# Mutating a nanobody against a DNA ligase BRCT domain

The target is the BRCT domain of DNA ligase from Chlamydia felis.

Target sequence: RASASCQGKTFVITGSLEKMTRSEAEASIRNCGGKVGSSVSKSINYLVVGKDPGSKLKKAQELQIPILNESDLLKILYPN

Starting nanobody, numbered sequentially along the chain: EVQLVESGGGLVQAGGSLRLSCVASGIISSDDILAWYRQPPGNERDWVATIGSRRTVYADSVKGRFTVSRDNAKNTLYLQMNSLEPEDTATYYCWDKYRRIWGQGTLVTVSS

The two are predicted to dock like this:
């Protein structure tokens, strides 16, 4: 019933979000049992990519970190 | 085309309560993700709360004082605001995340 894809997962957000403020995204991640990280490393689970992402996108691709767009994140945070 | 119209704002004393409504002109489903934001005078819009079909999340500044609910039969989103403080003074907007539609806003002024 609770989203298993969020519990215990670490998300890093890069770029500008269009459907949520950053504070909302971070609060919602924490509400579902996830954590918010500040940098991309092999230890994170997801990079969330908004508009105009910086070097974090390239680093996540190099480390093969799964990438989510904002709509993907919303589905994880607010499941049906 | 869906439009959102907020109402229920006004002048209230600190400690008081108000209930805001946001009425959609079209049909909104339980799967829509709707939110309340507010813009204090001279500041940027701040997130207040978001409601999905099974989860509601609140900003820390309003937890325990504000409650979001929805009545899908009436295409209406509500914000119940209790224990109001002067820093809650703002224009309150509803937001449809998927349609990216803002309402026109309703002003709430909390006097000390």

All structures here, and all judgments of whether binding rises, falls or holds, are computed rather than measured.

## 1. S53L+R55F+R100Y

In the nanobody's CDR2, Ser53 hydrogen-bonds to the backbone of target Pro79, while Arg55 bonds to the backbone of target Leu77 and rests against Cys32. In CDR3, Arg100 forms a salt bridge with target Glu18.

The computed call on this mutant is far worse, so the starting design remains the incumbent, the best so far. No reliable bound structure emerges. Losing three polar side chains that engage the target is a plausible cause, though their effects cannot be separated.

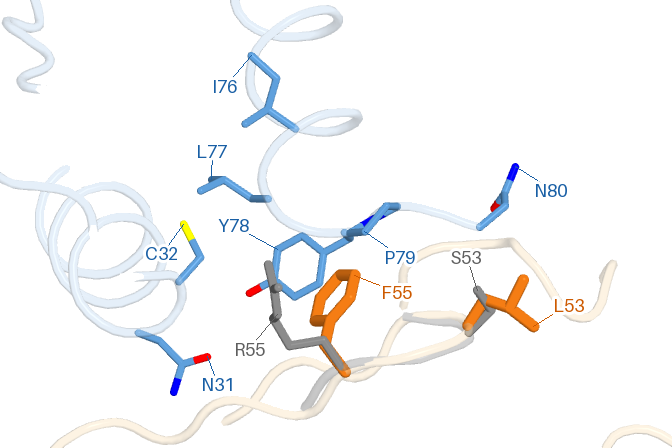
R55F and S53L overlaid on the starting pose near target Cys32, Leu77 and Pro79, with old side chains gray, new ones orange and target residues blue. The close-ups each come from a single predicted structure, whose polar contacts are dashed; the text follows the consensus of the predictions, so the two can differ.

## 2. D31N+T50I+V57I

Binder Asp31 only grazes target Asn80. Thr50 hydrogen-bonds to target Glu24 and leans on Tyr78, and Val57 sits against target Asn31 and Tyr78.

For this mutant, predicted affinity falls sharply relative to the incumbent. The nanobody cannot be placed with confidence. Isoleucine lacks threonine's hydroxyl, and the two enlarged side chains may also crowd target Tyr78.

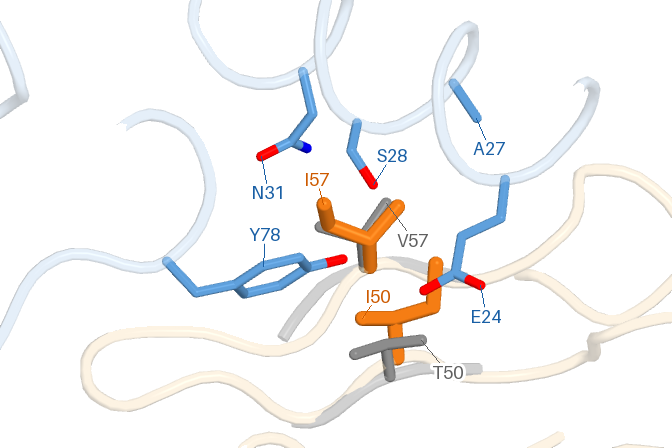
V57I and T50I overlaid on the starting pose, with target Glu24, Asn31 and Tyr78.

## 3. R55G+Y98P

Binder Arg55 holds target Cys32 and the Leu77 backbone, whereas Tyr98, in CDR3, just brushes target Lys19, Leu74 and Lys75.

What R55G+Y98P produces is much weaker predicted binding, with no dependable pose. Glycine has no side chain to replace arginine's contacts, and proline restricts the backbone, so either loop could be disturbed.

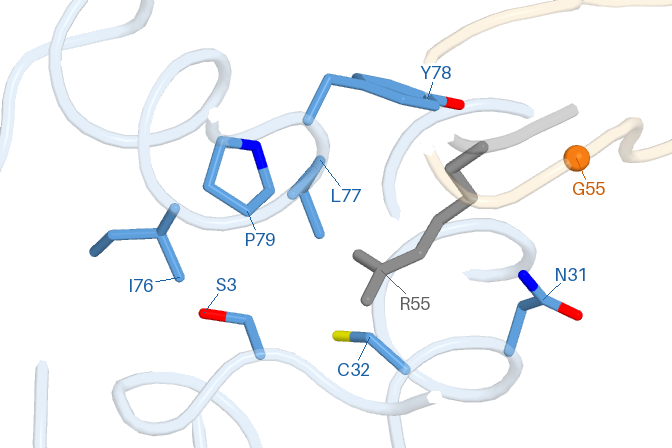
R55G, with target Cys32, Ile76, Leu77 and Pro79.

## 4. R54H+W95E+K97Y

Arg54 in CDR2 lies against target Asn80 and bonds to its backbone. In CDR3, Trp95 and Lys97 both hydrogen-bond to the backbone of target Lys19, and Lys97 also pairs with target Glu24.

The prediction comes back far worse, and the complex is too uncertain to read. One suspect is glutamate at 95, which cannot donate tryptophan's hydrogen bond, but this mutant isolates none of its mutations.

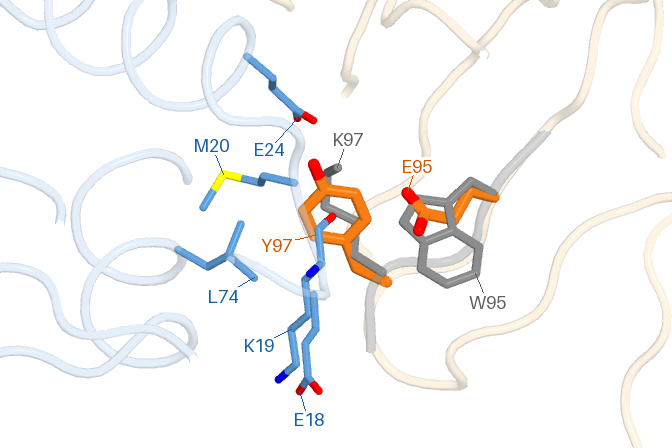
K97Y and W95E overlaid on the starting pose, with target Lys19, Glu24 and Leu74.

## 5. D31H+K97L

Asp31, in CDR1, is at the fringe of target Asn80. Binder Lys97 supplies a salt bridge to target Glu24 and a hydrogen bond to the Lys19 backbone.

Modelled affinity rises for D31H+K97L, which becomes the incumbent. His31 now rests on target Asn80, and Leu97 on target Lys19 and Leu74. Binder Val57 gains contact with target Ala27 and Ser28, as does binder Tyr98 with Leu74. Burying a charge costs it favorable interactions with water, so nonpolar packing may be worth more than the salt bridge here, although His31 could share the credit.

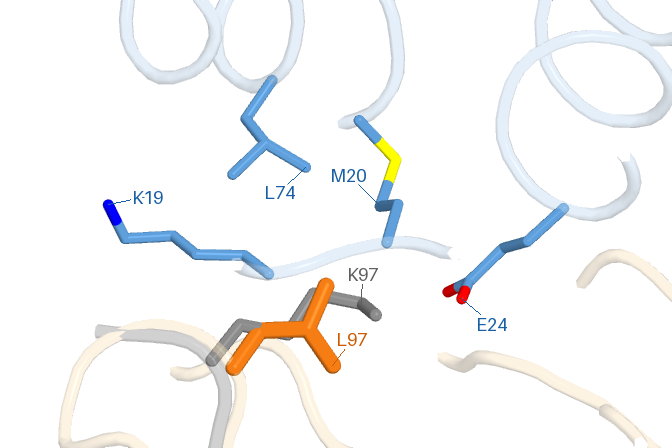
K97L, with target Lys19, Met20, Glu24 and Leu74.

## 6. H31D+S53P+Y98N

In the incumbent, His31 touches target Asn80, Ser53 bonds to the backbone of target Pro79, and Tyr98 lies against target Lys19 and Leu74.

These mutations leave predicted binding about the same and are not kept. Asp31 and Asn98 make only glancing contact, while Pro53 meets target Tyr78 and binder Arg55 gains a hydrogen bond to target Asn31. The gains may simply offset the losses.

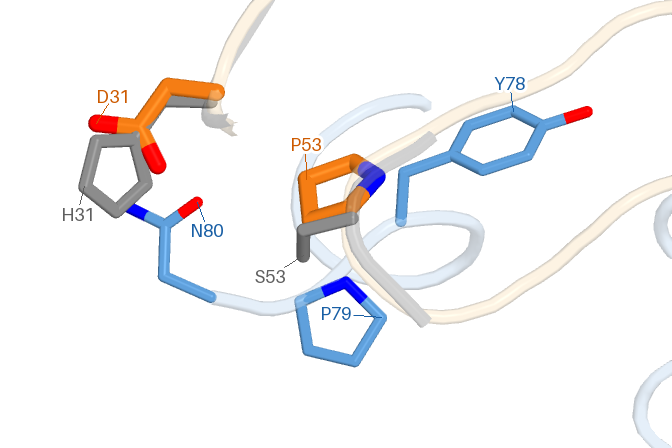
S53P and H31D, with target Tyr78, Pro79 and Asn80.

## 7. H31K+S53G+Y98N

The same binder residues change: His31 beside target Asn80, Ser53 at the target's Pro79 backbone, and Tyr98 against target Lys19 and Leu74.

The computed verdict is better, and all three mutations carry forward. Lys31 and Asn98 scarcely reach the target, and Gly53 has no consistent contact. Binder Arg54 also loses its hold on target Asn80, and Leu97 eases off target Lys19. The contacts do not explain this gain. Since mutant 6 also has Y98N, the difference between the two lies at positions 31 and 53.

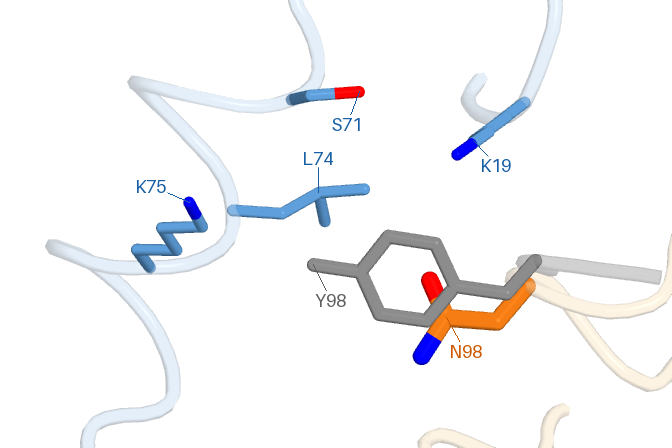
Y98N, with target Lys19, Ser71, Leu74 and Lys75.

## 8. S30R+T50N+L97F

Binder Ser30 skims target Asn80, and Thr50 engages target Glu24 and Tyr78. Leu97 now sits loosely among target Lys19, Met20, Glu24 and Leu74.

Expected affinity drops far below the incumbent's. Arg30 finds no steady partner, but Asn50 hydrogen-bonds to target Glu24 and Tyr78, and Phe97 presses on target Lys19 and Met20. Meanwhile, binder Tyr37 loses target Thr21, Arg55 loses target Cys32, and Trp95 loses its bond to target Lys19. The new contacts may come at the expense of the wider fit.

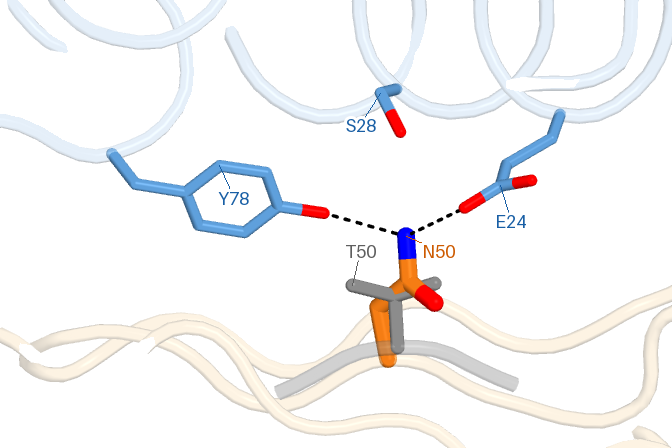
T50N, with target Glu24, Ser28 and Tyr78.

## 9. V57P+R100M

Binder Val57 nestles against target Ala27, Ser28, Asn31 and Tyr78. Arg100 pairs with target Glu18 and lies along Lys19.

V57P+R100M yields much weaker modelled binding and no trustworthy pose. Proline may distort the CDR2 backbone, and uncharged methionine cannot keep the salt bridge. Either could account for the loss.

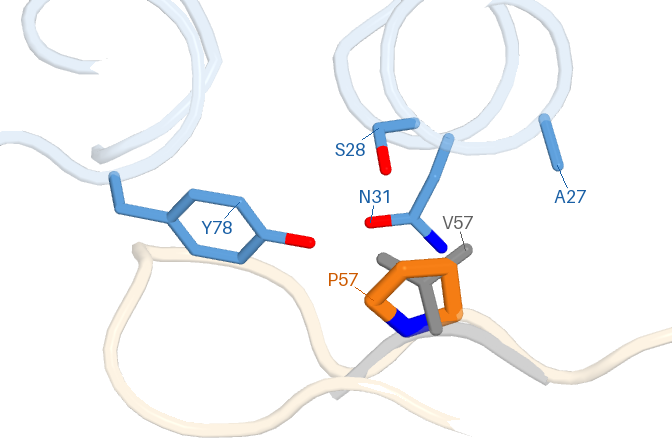
V57P overlaid on the incumbent's pose, with target Ala27, Ser28, Asn31 and Tyr78.

## 10. V57L+Y58R+L97Y

Binder Val57 touches target Tyr78 and the helix bearing Ala27, Ser28 and Asn31, while binder Tyr58 has no stable contact. Leu97 only brushes target Lys19, Met20, Glu24 and Leu74.

The predicted call is better, making this the incumbent. Tyr97 fits against all four of those residues and hydrogen-bonds to Glu24. Leu57 trades target Ala27 for Leu77, and Arg58 makes a backbone hydrogen bond with target Asn31. Binder Arg54 engages target Pro79 and Asn80, although some contacts go, including the bond from Thr50 to target Glu24.

Tyrosine plausibly suits this mixed patch by offering a ring for packing and a hydroxyl for the acid. It also appears in the much weaker mutant 4, so its companions matter, and it cannot take sole credit.

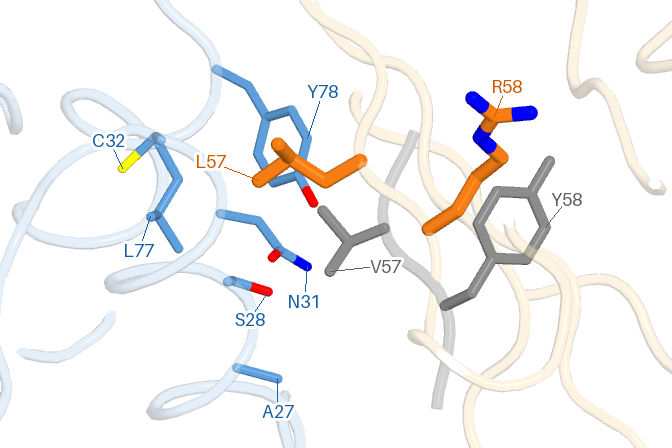
V57L and Y58R, with target Ser28, Asn31, Leu77 and Tyr78.

## 11. G53A+W95V+N98K

Binder Gly53 lightly touches target Tyr78, Pro79 and Asn80. Trp95 bonds to the backbone of target Lys19, a residue that binder Asn98 grazes.

For this mutant, computed affinity falls steeply, and no convincing complex forms. Valine removes both the broad ring and the hydrogen-bond donor at 95, a likely cost, though the other mutations may contribute.

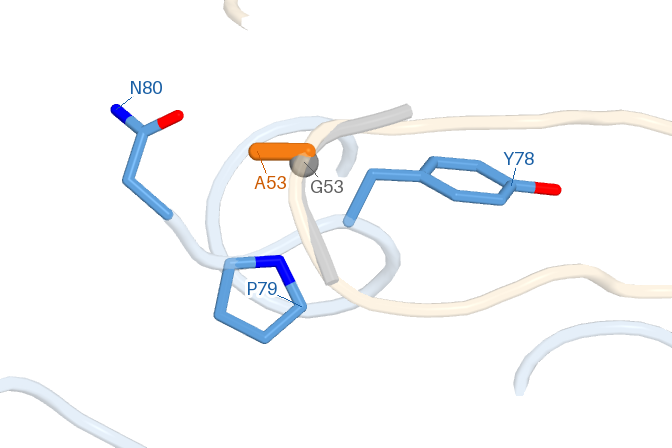
G53A overlaid on the incumbent's pose, with target Tyr78, Pro79 and Asn80.

## 12. I33Y+R54L+R100F

Ile33 in CDR1 rests on target Leu74 and Tyr78. Binder Arg54 touches and hydrogen-bonds to target Pro79 and Asn80, and Arg100 bridges to target Glu18 while lying near the like-charged Lys19.

The result is far weaker predicted binding, with the pose unresolved. Two arginines give way to side chains that cannot hydrogen-bond, and tyrosine may be too bulky for isoleucine's place.

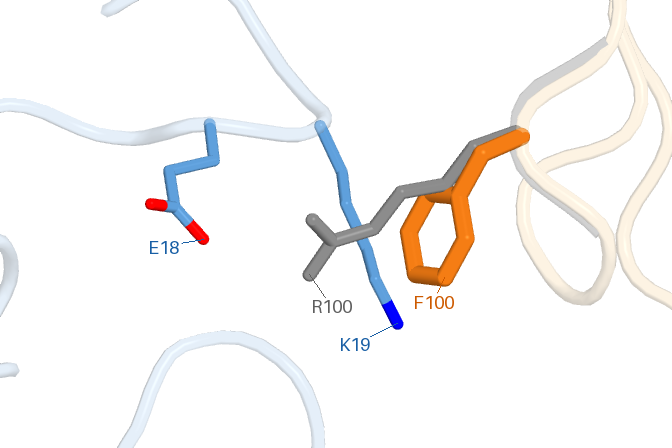
R100F overlaid on the incumbent's pose, with target Glu18 and Lys19.

## 13. R54T+L57I

Binder Arg54 grips the end of the target chain at Pro79 and Asn80. Leu57 contacts target Ser28, Asn31, Leu77 and Tyr78.

The computed call on R54T+L57I is far worse. Thr54 has no lasting contact, and Ile57 no longer reaches target Leu77. Binder Arg55 swaps target Cys32 for Tyr78, and Arg58 loses its bond to target Asn31. A shorter side chain at 54 and branching closer to the backbone at 57 may together unseat CDR2.

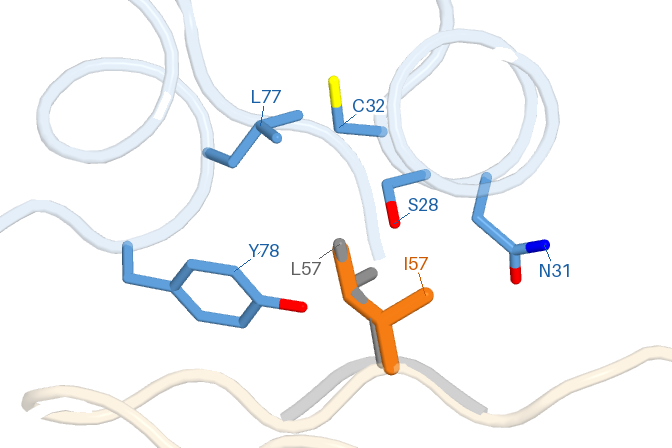
L57I, with target Ser28, Asn31, Leu77 and Tyr78.

## 14. K31R+R54S+L57I

Binder Lys31 just reaches target Asn80, Arg54 holds target Pro79 and Asn80, and Leu57 spans target Ser28, Asn31, Leu77 and Tyr78.

Predicted affinity falls a long way relative to the incumbent. Arg31 and Ser54 merely skim Asn80, and binder residues 55, 57 and 58 lose the same contacts as in mutant 13. The repetition points to losing Arg54, introducing Ile57, or both, as neither is tested alone.

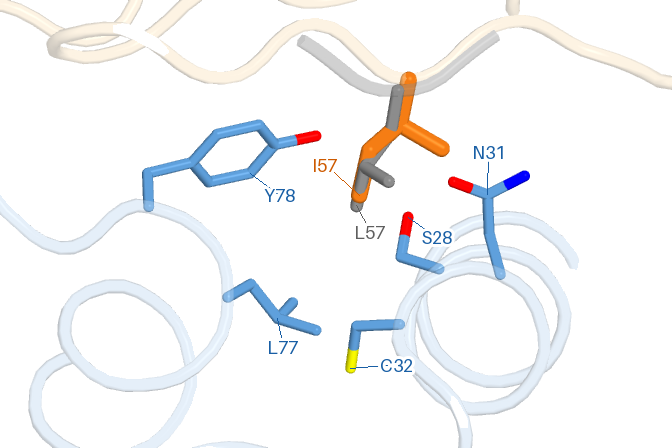
L57I, with target Asn31, Cys32, Leu77 and Tyr78.

## 15. G52D+W95R

Gly52 in CDR2 lies at the edge of target Tyr78 and Pro79, and binder Trp95 bonds to the target's Lys19 backbone.

What this pair produces is much weaker computed binding, without a credible pose. Aspartate may not fit where glycine sits, and arginine could be repelled by target Lys19.

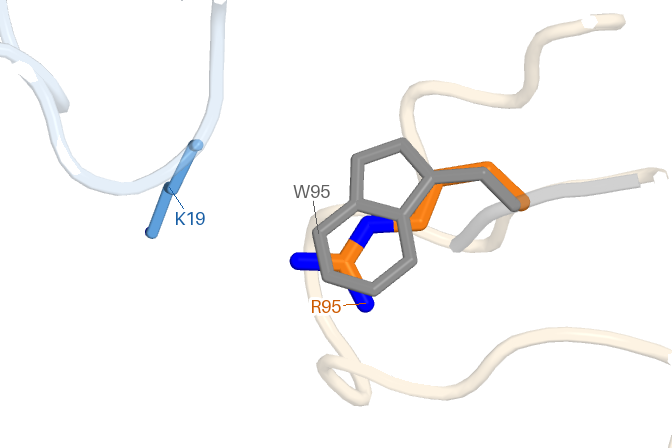
W95R overlaid on the incumbent's pose, with target Lys19.

## 16. K31D+G53D+R100D

Binder Lys31 and Gly53 lightly touch the target's tail around Asn80. Arg100 pairs with target Glu18 and rests on Lys19.

The predicted verdict is worse, so the incumbent stands. Asp31 hydrogen-bonds to target Asn80 and Asp53 lies against it, but the salt bridge is gone. Binder Arg54 and Trp95 also lose their bonds to the backbones of target Pro79 and Lys19. Placing an acid near Glu18 may help outweigh the gains at the tail.

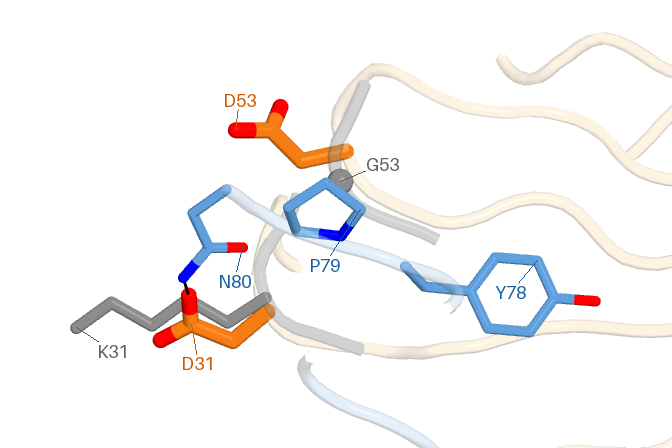
G53D and K31D, with target Tyr78, Pro79 and Asn80.

## What this target wants

The best design is mutant 10, predicted to bind far better than the start, with a confidently modelled interface. Relative to the start, it carries D31K+S53G+V57L+Y58R+K97Y+Y98N.

Final sequence: EVQLVESGGGLVQAGGSLRLSCVASGIISSKDILAWYRQPPGNERDWVATIGGRRTLRADSVKGRFTVSRDNAKNTLYLQMNSLEPEDTATYYCWDYNRRIWGQGTLVTVSS

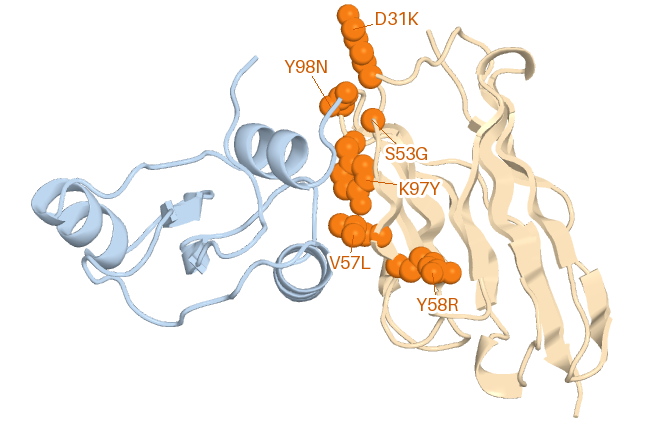
The final complex, with the target pale blue, the binder pale orange and side chains that differ from the start as orange spheres.

Around target Glu18, Lys19 and Glu24, the predictions favor packing combined with well-placed polar groups. Binder Trp95 bonds to the Lys19 backbone, Arg100 offers Glu18 a positive charge, and Tyr97 bonds to Glu24 while covering Met20 and Leu74. Framework residues Tyr37 and Trp47 also meet Glu24.

Along the target's helices and tail, they favor nonpolar Ile33 and Leu57 and compact Thr50 on the binder, all against target Tyr78. Long, hydrogen-bonding arginines at 54 and 55 hold the target backbone between Ile76 and Asn80, while binder Arg58 and Lys63 bond to target Asn31. Binder positions 31, 53 and 98 appear more forgiving.

The predictions argue against replacing Thr50, Arg54, Arg55, Trp95 or Arg100, and against isoleucine or proline at 57. Every mutant with such a change fares worse, though each carries other mutations too. They also favor judging the interface as a whole, since a new hydrogen bond can arrive alongside losses elsewhere.